Client: The target is an acyl carrier protein from Nocardia tengchongensis: MIVLRDGLRDELAKVLGCPAAEVDDTATFEDLGIDSVFGVMFIQSVNRRYGLKEPLDLTERCRDLDELDRYLATRIPEASR

The starting binder is a nanobody: DVQLVESGGGLVQAGGSLGLSCAASGTIARDHMMGWYRQAPGKQREMVATSSKNRIKIYADSAKGRFTISRDNAKNTVYLQMNSLKPEDTAVYYCNYMVVDSKFGLIDYWGQGTQVTVSS

Structure prediction before any mutation:
């Protein structure tokens, strides 16, 4: 579970164009400046990383990394540990 | 329907600087990304820098520290300031405009390209 959160932060950092250490884990995706285009890009990168097919508009339903982490934890099999 | 007009290309000596601009017109989506890609002869088109409408800017490793992307949202125009140019930066530079389409996902629009040539 801790490994999932780090991977999500890494993909978010790539979309934001900043080092992972500079990602504000407590901000919403909207507060970070992620619009519908960047939201799709982010979820595409997450799907690719973990072998998932989650809806590309997922950042509209999961507002921050906490909500996304909790959502994906129920959907990622142990193979992605 | 979006039309993209690039300008600012040309010939420059190594170590020099050059600024590109691209204006988008037509039906401009609320959320879109604009940026710059380049293609050298015999190579695939590659991302150089891209910018969201808000504040997110992404640079290829080859561009970091030398190139700066900026936007004028009132004019739907994106700029690329290229400093410390090297011969390997020689390419056709293409303006890109990207949006979400509900049916096709991310859809790209491309300008016709502007030639940048860096001589040694």
């Amino acid at each position: 579970m801790i490994v999932l959160r780090d991977g999500l932060r890494d993909e978010l950092a790539k979309v934001l164009g900043c080092p992972a250490a500079e990602v504000d884990d407590t901000a919403t995706f909207e507060d970070l400046g992620i619009d519908s285009v960047f939201g799709v890009m982010f979820i595409q990168s997450v799907n690719r990383r973990y072998g998932l097919k989650e809806p590309l508009d997922l950042t509209e339903r999961c507002r921050d990394l906490d909500e996304l982490d909790r959502y994906l934890a129920t959907r990622i099999p142990e193979a992605s540990r | 329907d979006v039309q993209l007009v690039e300008s600012g290309g040309g010939l420059v000596q190594a170590g020099g600087s050059l600024g590109l601009s691209c204006a988008a017109s037509g039906t401009i989506a609320r959320d879109h990304m604009m940026g710059w890609y380049r293609q050298a002869p015999g190579k695939q088109r590659e991302m150089v820098a891209t910018s969201s409408k808000n504040r997110i800017k992404i640079y290829a490793d080859s561009a970091k520290g030398r190139f700066t992307i900026s936007r004028d949202n009132a004019k739907n125009t994106v700029y690329l300031q290229m400093n410390s140019l090297k011969p390997e930066d020689t390419a056709v530079y293409y303006c890109n405009y990207m949006v979400v389409d509900s049916k096709f996902g991310l859809i790209d629009y491309w300008g016709q390209g502007t030639q940048v040539t860096v001589s040694s």

Where do they meet?

Consultant: The nanobody's CDR loops cover a largely nonpolar, mostly helical patch that includes target L16, I34, V37, F38, V40 and M41. Beside it, target D35, S36 and the backbone from D31 to G33 offer polar contacts. Numbering is sequential along each chain, with no antibody scheme. All structures and binding effects here are computed, and none is measured. We compare each mutant with the reference, meaning the best design so far.

Client: Binder D31 hydrogen-bonds to target S36 and lies against the like-charged D35, while binder R55 hydrogen-bonds to the backbone of target D31 and L32. Suppose I claim that D31->G/R55->S binds about as well as the reference. True or false?

Consultant: False; it is predicted to bind worse, and it has no reliable pose. Losing those hydrogen bonds probably costs more than relieving the charge repulsion gains, though we can't divide the blame between the changes.

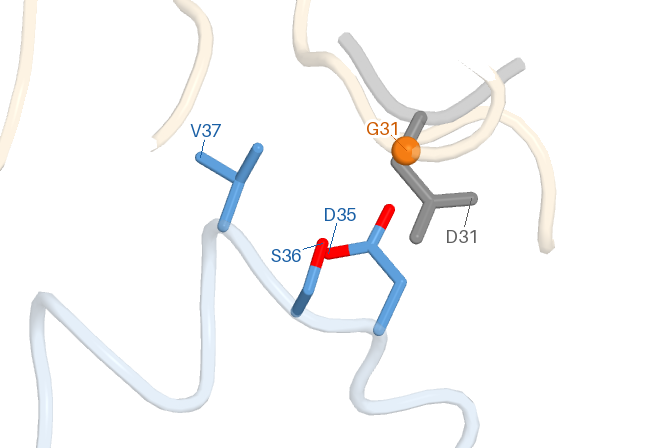
D31->G is shown near target D35, S36 and V37, with the old side chain gray, the new one orange and target residues blue. These views use one predicted model apiece and draw its polar contacts as dashes; the description keeps to bonds found in a majority of the models.

Client: Give me a call on I58->V, where the CDR2 isoleucine rests on target F38. Keep, cut or indifferent?

Consultant: Keep; predicted binding improves greatly, and this becomes the reference. The valine touches target G17 instead. Being one carbon smaller, it may let CDR2 settle closer to the target, although the contacts alone don't explain so large a gain.

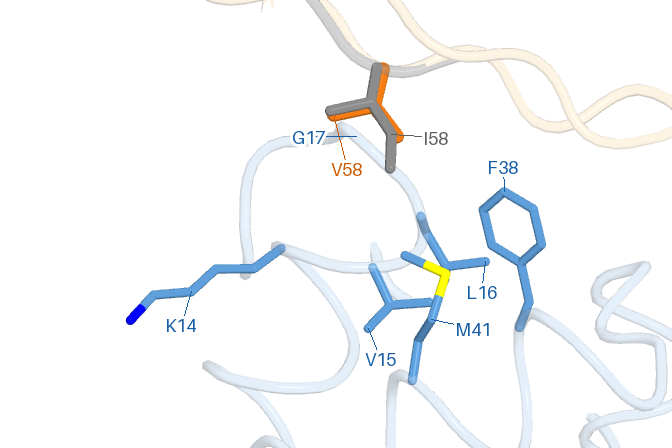
I58->V is shown with target K14, V15, L16, G17, F38 and M41.

Client: Binder F104, in CDR3, has no lasting contact with the target. Would binding be better or worse after F104->L?

Consultant: Neither; it is predicted to be similar, so the reference stays. The leucine makes no lasting contact either, which probably explains the indifference.

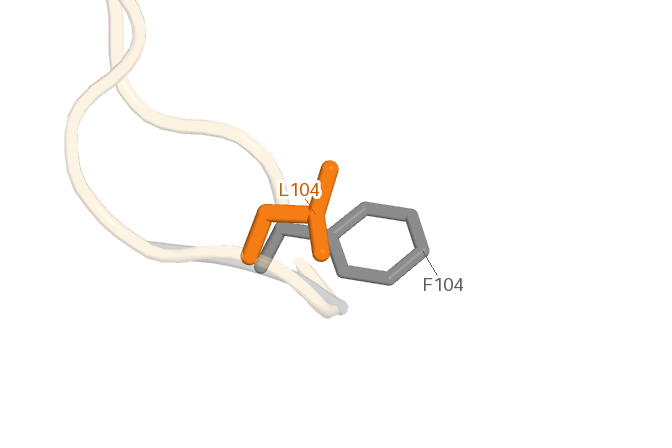
F104->L is shown with no target residue close enough to draw.

Client: Binder I56, in CDR2, sits against target L16, G33, I34 and F38. Can you tell me whether I56->Q damages the interface?

Consultant: Yes, predicted binding suffers badly, and no dependable pose emerges. Glutamine puts a flexible, polar side chain in a greasy hollow that isoleucine's compact, branched shape seems to suit.

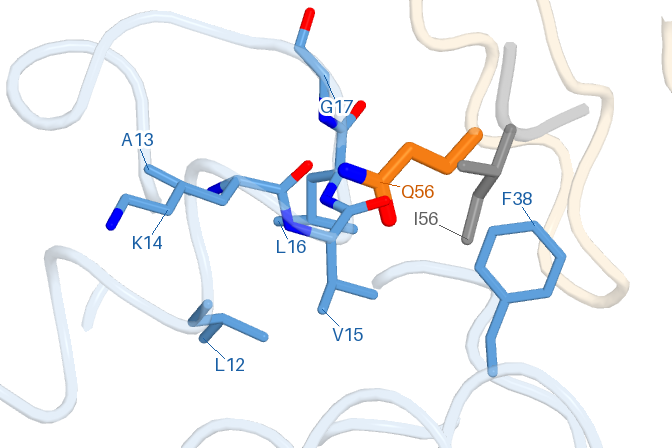
I56->Q is laid onto the earlier design's pose, near target L12 through G17 and F38.

Client: In CDR3, binder L106 contacts target V40 and M41. True or false: L106->T strengthens binding.

Consultant: False; predicted binding gets much weaker, and the placement is uncertain. Threonine is shorter, partly polar and branched next to the backbone, so it probably can't cover those residues as leucine does.

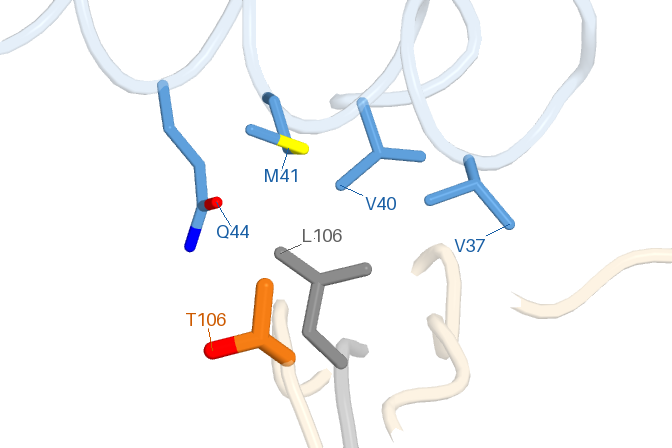
L106->T is shown with target V37, V40, M41 and Q44.

Client: Binder M98 only grazes target V37, and L106 still lies on V40 and M41. In the model, does M98->L/L106->I tighten or loosen the complex?

Consultant: It loosens the modelled complex greatly, leaving no clear pose. Both changes are nonpolar, which points to shape. Isoleucine branches early, like threonine, and may fit position 106 poorly, but M98->L could also be responsible.

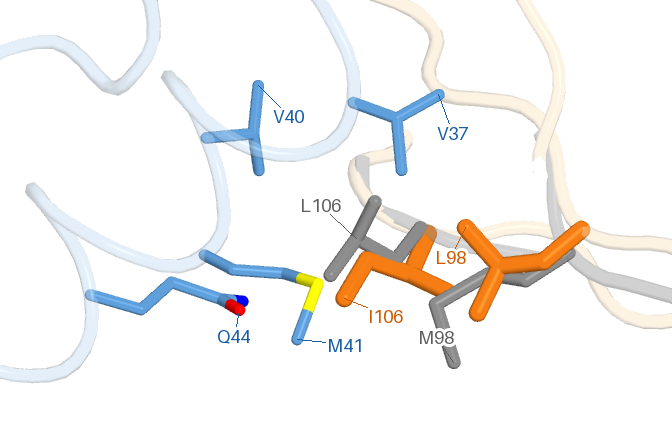
M98->L/L106->I is shown with target V37, V40, M41 and Q44.

Client: Take I56->W, replacing the isoleucine on target L16, G33, I34 and F38. My claim is that mutant and reference bind about equally.

Consultant: False; the mutant is predicted to bind worse. Tryptophan keeps target L16 and F38, reaches C18 and hydrogen-bonds to the L32 backbone. Binder R55 also bonds to that backbone, and binder V100 gains target S36. But the contacts of position 56 with G33 and I34 are gone, so the large ring may fit the hollow less snugly despite the additions.

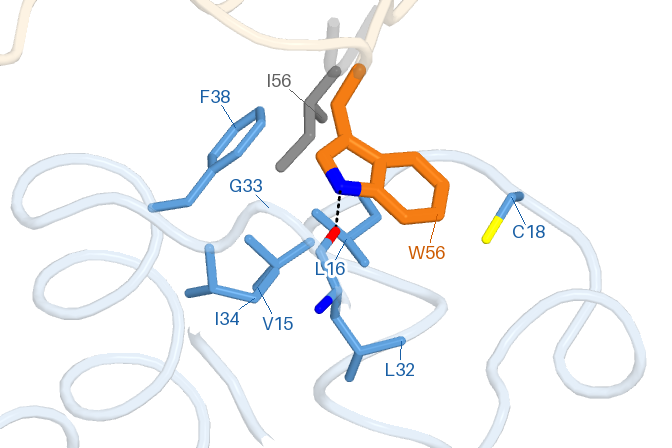
I56->W is shown with target V15, L16, C18, L32, G33, I34 and F38.

Client: Binder H32, in CDR1, just brushes target V37. Keep or cut H32->K, or doesn't it matter?

Consultant: Cut; predicted binding worsens sharply, with no trustworthy pose. So light a contact doesn't explain that. The histidine may support the loop's shape, or a charge may be unwelcome beside the valine.

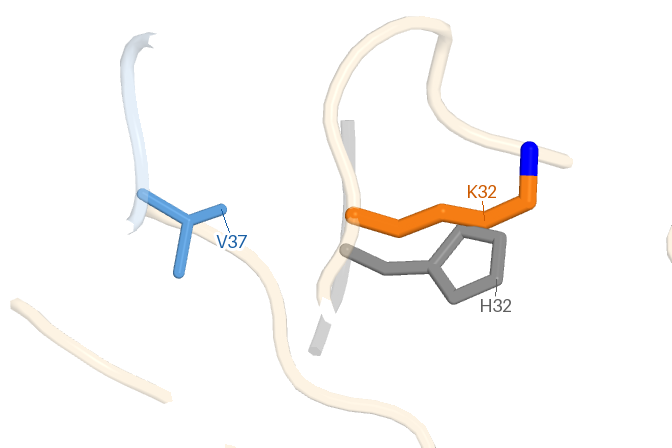
H32->K is shown with target V37.

Client: Would binding be better or worse with I56->M, in that hollow formed by target L16, G33, I34 and F38?

Consultant: Much worse, by the prediction, and the binder finds no convincing placement. Methionine is nonpolar but unbranched and flexible, which suggests that greasiness without isoleucine's shape isn't enough.

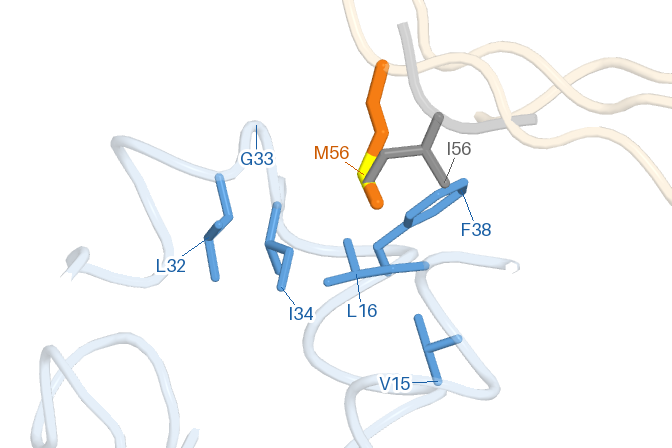
I56->M is shown with target V15, L16, L32, G33, I34 and F38.

Client: Does I56->E, replacing the same contacts with target L16, G33, I34 and F38, damage the interface?

Consultant: Yes, binding is expected to suffer heavily, again without a reliable pose. Glutamate lacks isoleucine's shape too, and burying its charge among nonpolar side chains is probably costly.

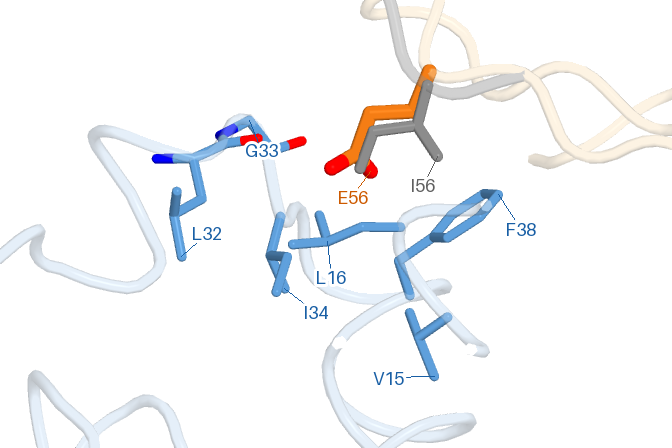
I56->E is laid onto the earlier design's pose, near target V15, L16, L32, G33, I34 and F38.

Client: Binder S52, in CDR2, lies against target F38. True or false: S52->Y strengthens binding.

Consultant: False; predicted binding is far weaker, and the pose is unresolved. Aromatic rings can stack well, but serine already reaches F38, so there is probably no room for tyrosine.

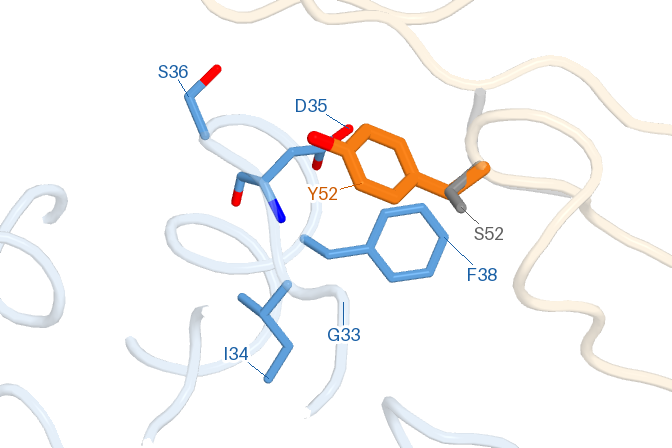
S52->Y is laid onto the earlier design's pose, near target G33, I34, D35, S36 and F38.

Client: In CDR1, binder M33 touches target F38 and M41. Does M33->R tighten or loosen the modelled complex?

Consultant: It tightens the modelled complex and becomes the reference, on top of I58->V. Arginine keeps F38 but gives up M41, while binder M98 picks up target M41 and binder L106 reaches target Q44. Arginine can lie favorably against an aromatic ring, so that or the CDR3 adjustment may explain the gain. No salt bridge appears.

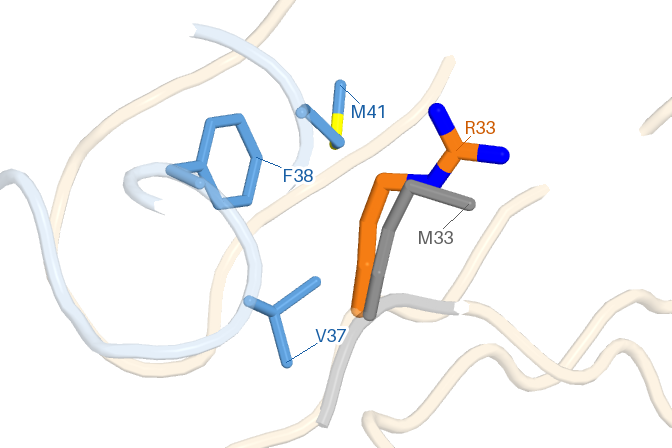
M33->R is shown with target V37, F38 and M41.

Client: Neither binder F104 nor G105 holds a steady contact with the target. I claim that F104->L/G105->R binds about as well as this reference. True or false?

Consultant: False; it is predicted to bind better, and both changes are carried forward. L104 now meets target L56 and D57, while R105 has no lasting contact. Binder D31 no longer nestles against target S36, though its hydrogen bonds remain, and binder L106 loses Q44. Replacing a flexible glycine might reshape CDR3 and bring the leucine in. But F104->L alone was neutral only on an earlier reference and G105->R never appears alone, so the credit belongs to the pair.

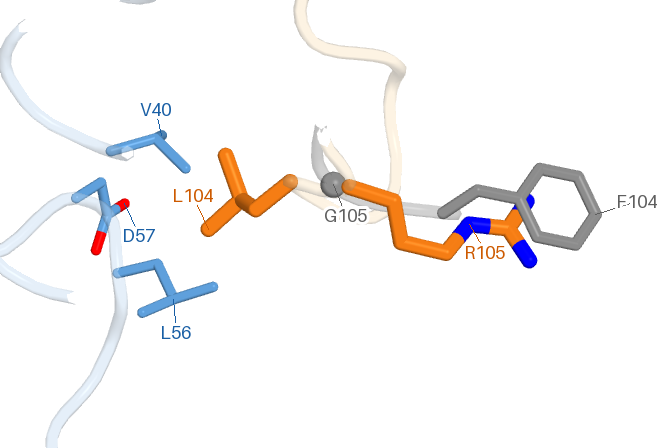
F104->L/G105->R is shown with the old binder laid onto the new pose, near target V40, L56 and D57.

Client: Binder D31 hydrogen-bonds to target S36, including its backbone, and sits close to the negative D35. What's your call on D31->H?

Consultant: Cut; predicted binding worsens. Histidine still touches D35 and removes the like-charge pairing, but the hydrogen bonds to S36 disappear, and binder M98 loses target V37. Those bonds seem to be worth more than the repulsion costs.

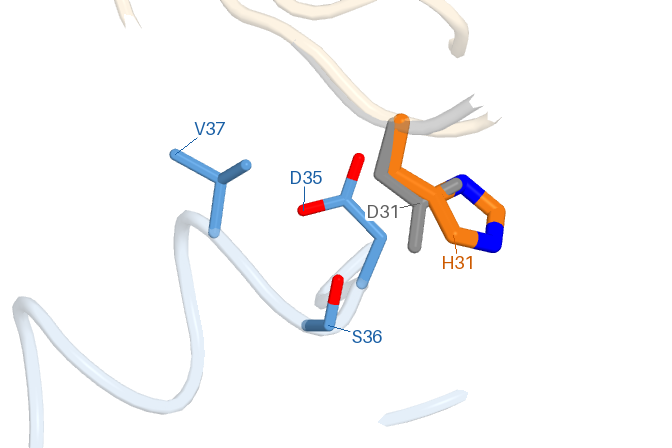
D31->H is shown with target D35, S36 and V37.

Client: In the current reference, binder I56 contacts target L16, G33 and F38. Better or worse after I56->L?

Consultant: Worse, according to the prediction. Leucine touches the same residues, and binder D31 even settles back against target S36, so the contacts don't explain the loss. Moving the branch point may subtly spoil the fit or the loop's conformation.

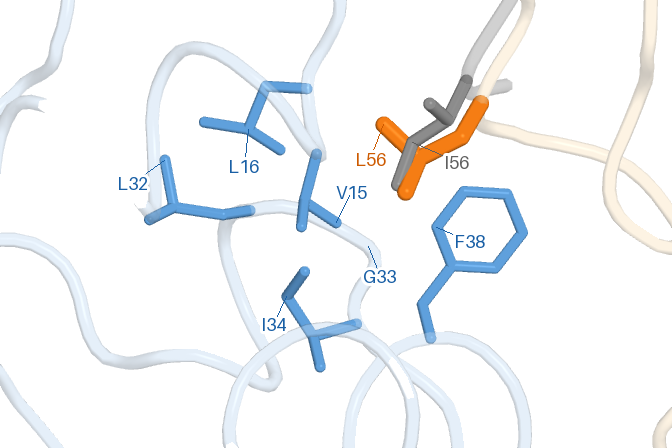
I56->L is shown with target V15, L16, L32, G33, I34 and F38.

Client: Binder S52 still rests on target F38. Would S52->F harm the interface?

Consultant: Yes, predicted binding suffers greatly, and no firm pose emerges. Phenylalanine lacks tyrosine's hydroxyl and fares poorly too, so bulk is the likely problem, though both also remove serine's own hydroxyl.

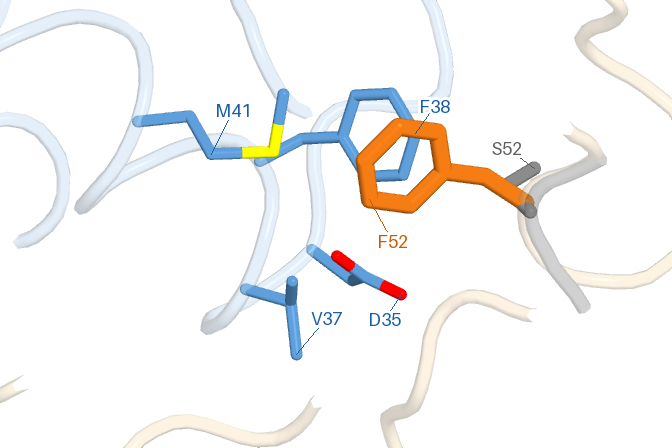
S52->F is laid onto the earlier design's pose, near target D35, V37, F38 and M41.

Client: Which design comes out best overall?

Consultant: The one carrying M33->R/I58->V/F104->L/G105->R. It is predicted to bind far better than the starting nanobody, with a confidently modelled interface. Its sequence is: DVQLVESGGGLVQAGGSLGLSCAASGTIARDHRMGWYRQAPGKQREMVATSSKNRIKVYADSAKGRFTISRDNAKNTVYLQMNSLKPEDTAVYYCNYMVVDSKLRLIDYWGQGTQVTVSS

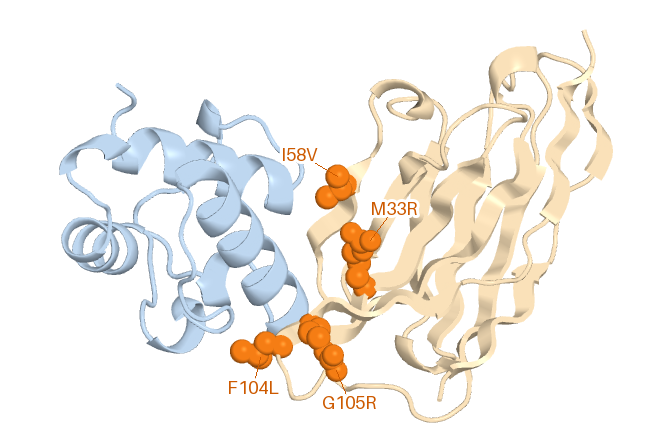
The whole final complex is shown with the target pale blue, the binder pale orange and the side chains that differ from the start as orange spheres.

Client: So what does this target want from a binder?

Consultant: The predictions favor a close fit around target F38: isoleucine at binder position 56, which also meets target L16 and G33, a small serine at 52, and arginine at 33. Nearby, they prefer valine to isoleucine at binder position 58, against target G17.

In CDR3, they favor nonpolar cover for target V37, V40 and M41, supplied by binder M98, V100 and L106. Binder L104 paired with R105 extends the interface to target L56 and D57. At the polar edge, they favor binder D31 hydrogen-bonding to target S36 despite the neighboring charge. Binder R55 holds the backbone of target D31, though its own contribution isn't isolated.

They argue against aromatic rings at binder position 52, lysine at 32, threonine at 106, the M98->L/L106->I pair, and giving up the hydrogen bonds at 31. At 56, every replacement tried lowers predicted binding, even leucine, so side-chain shape appears to matter as well as nonpolar character.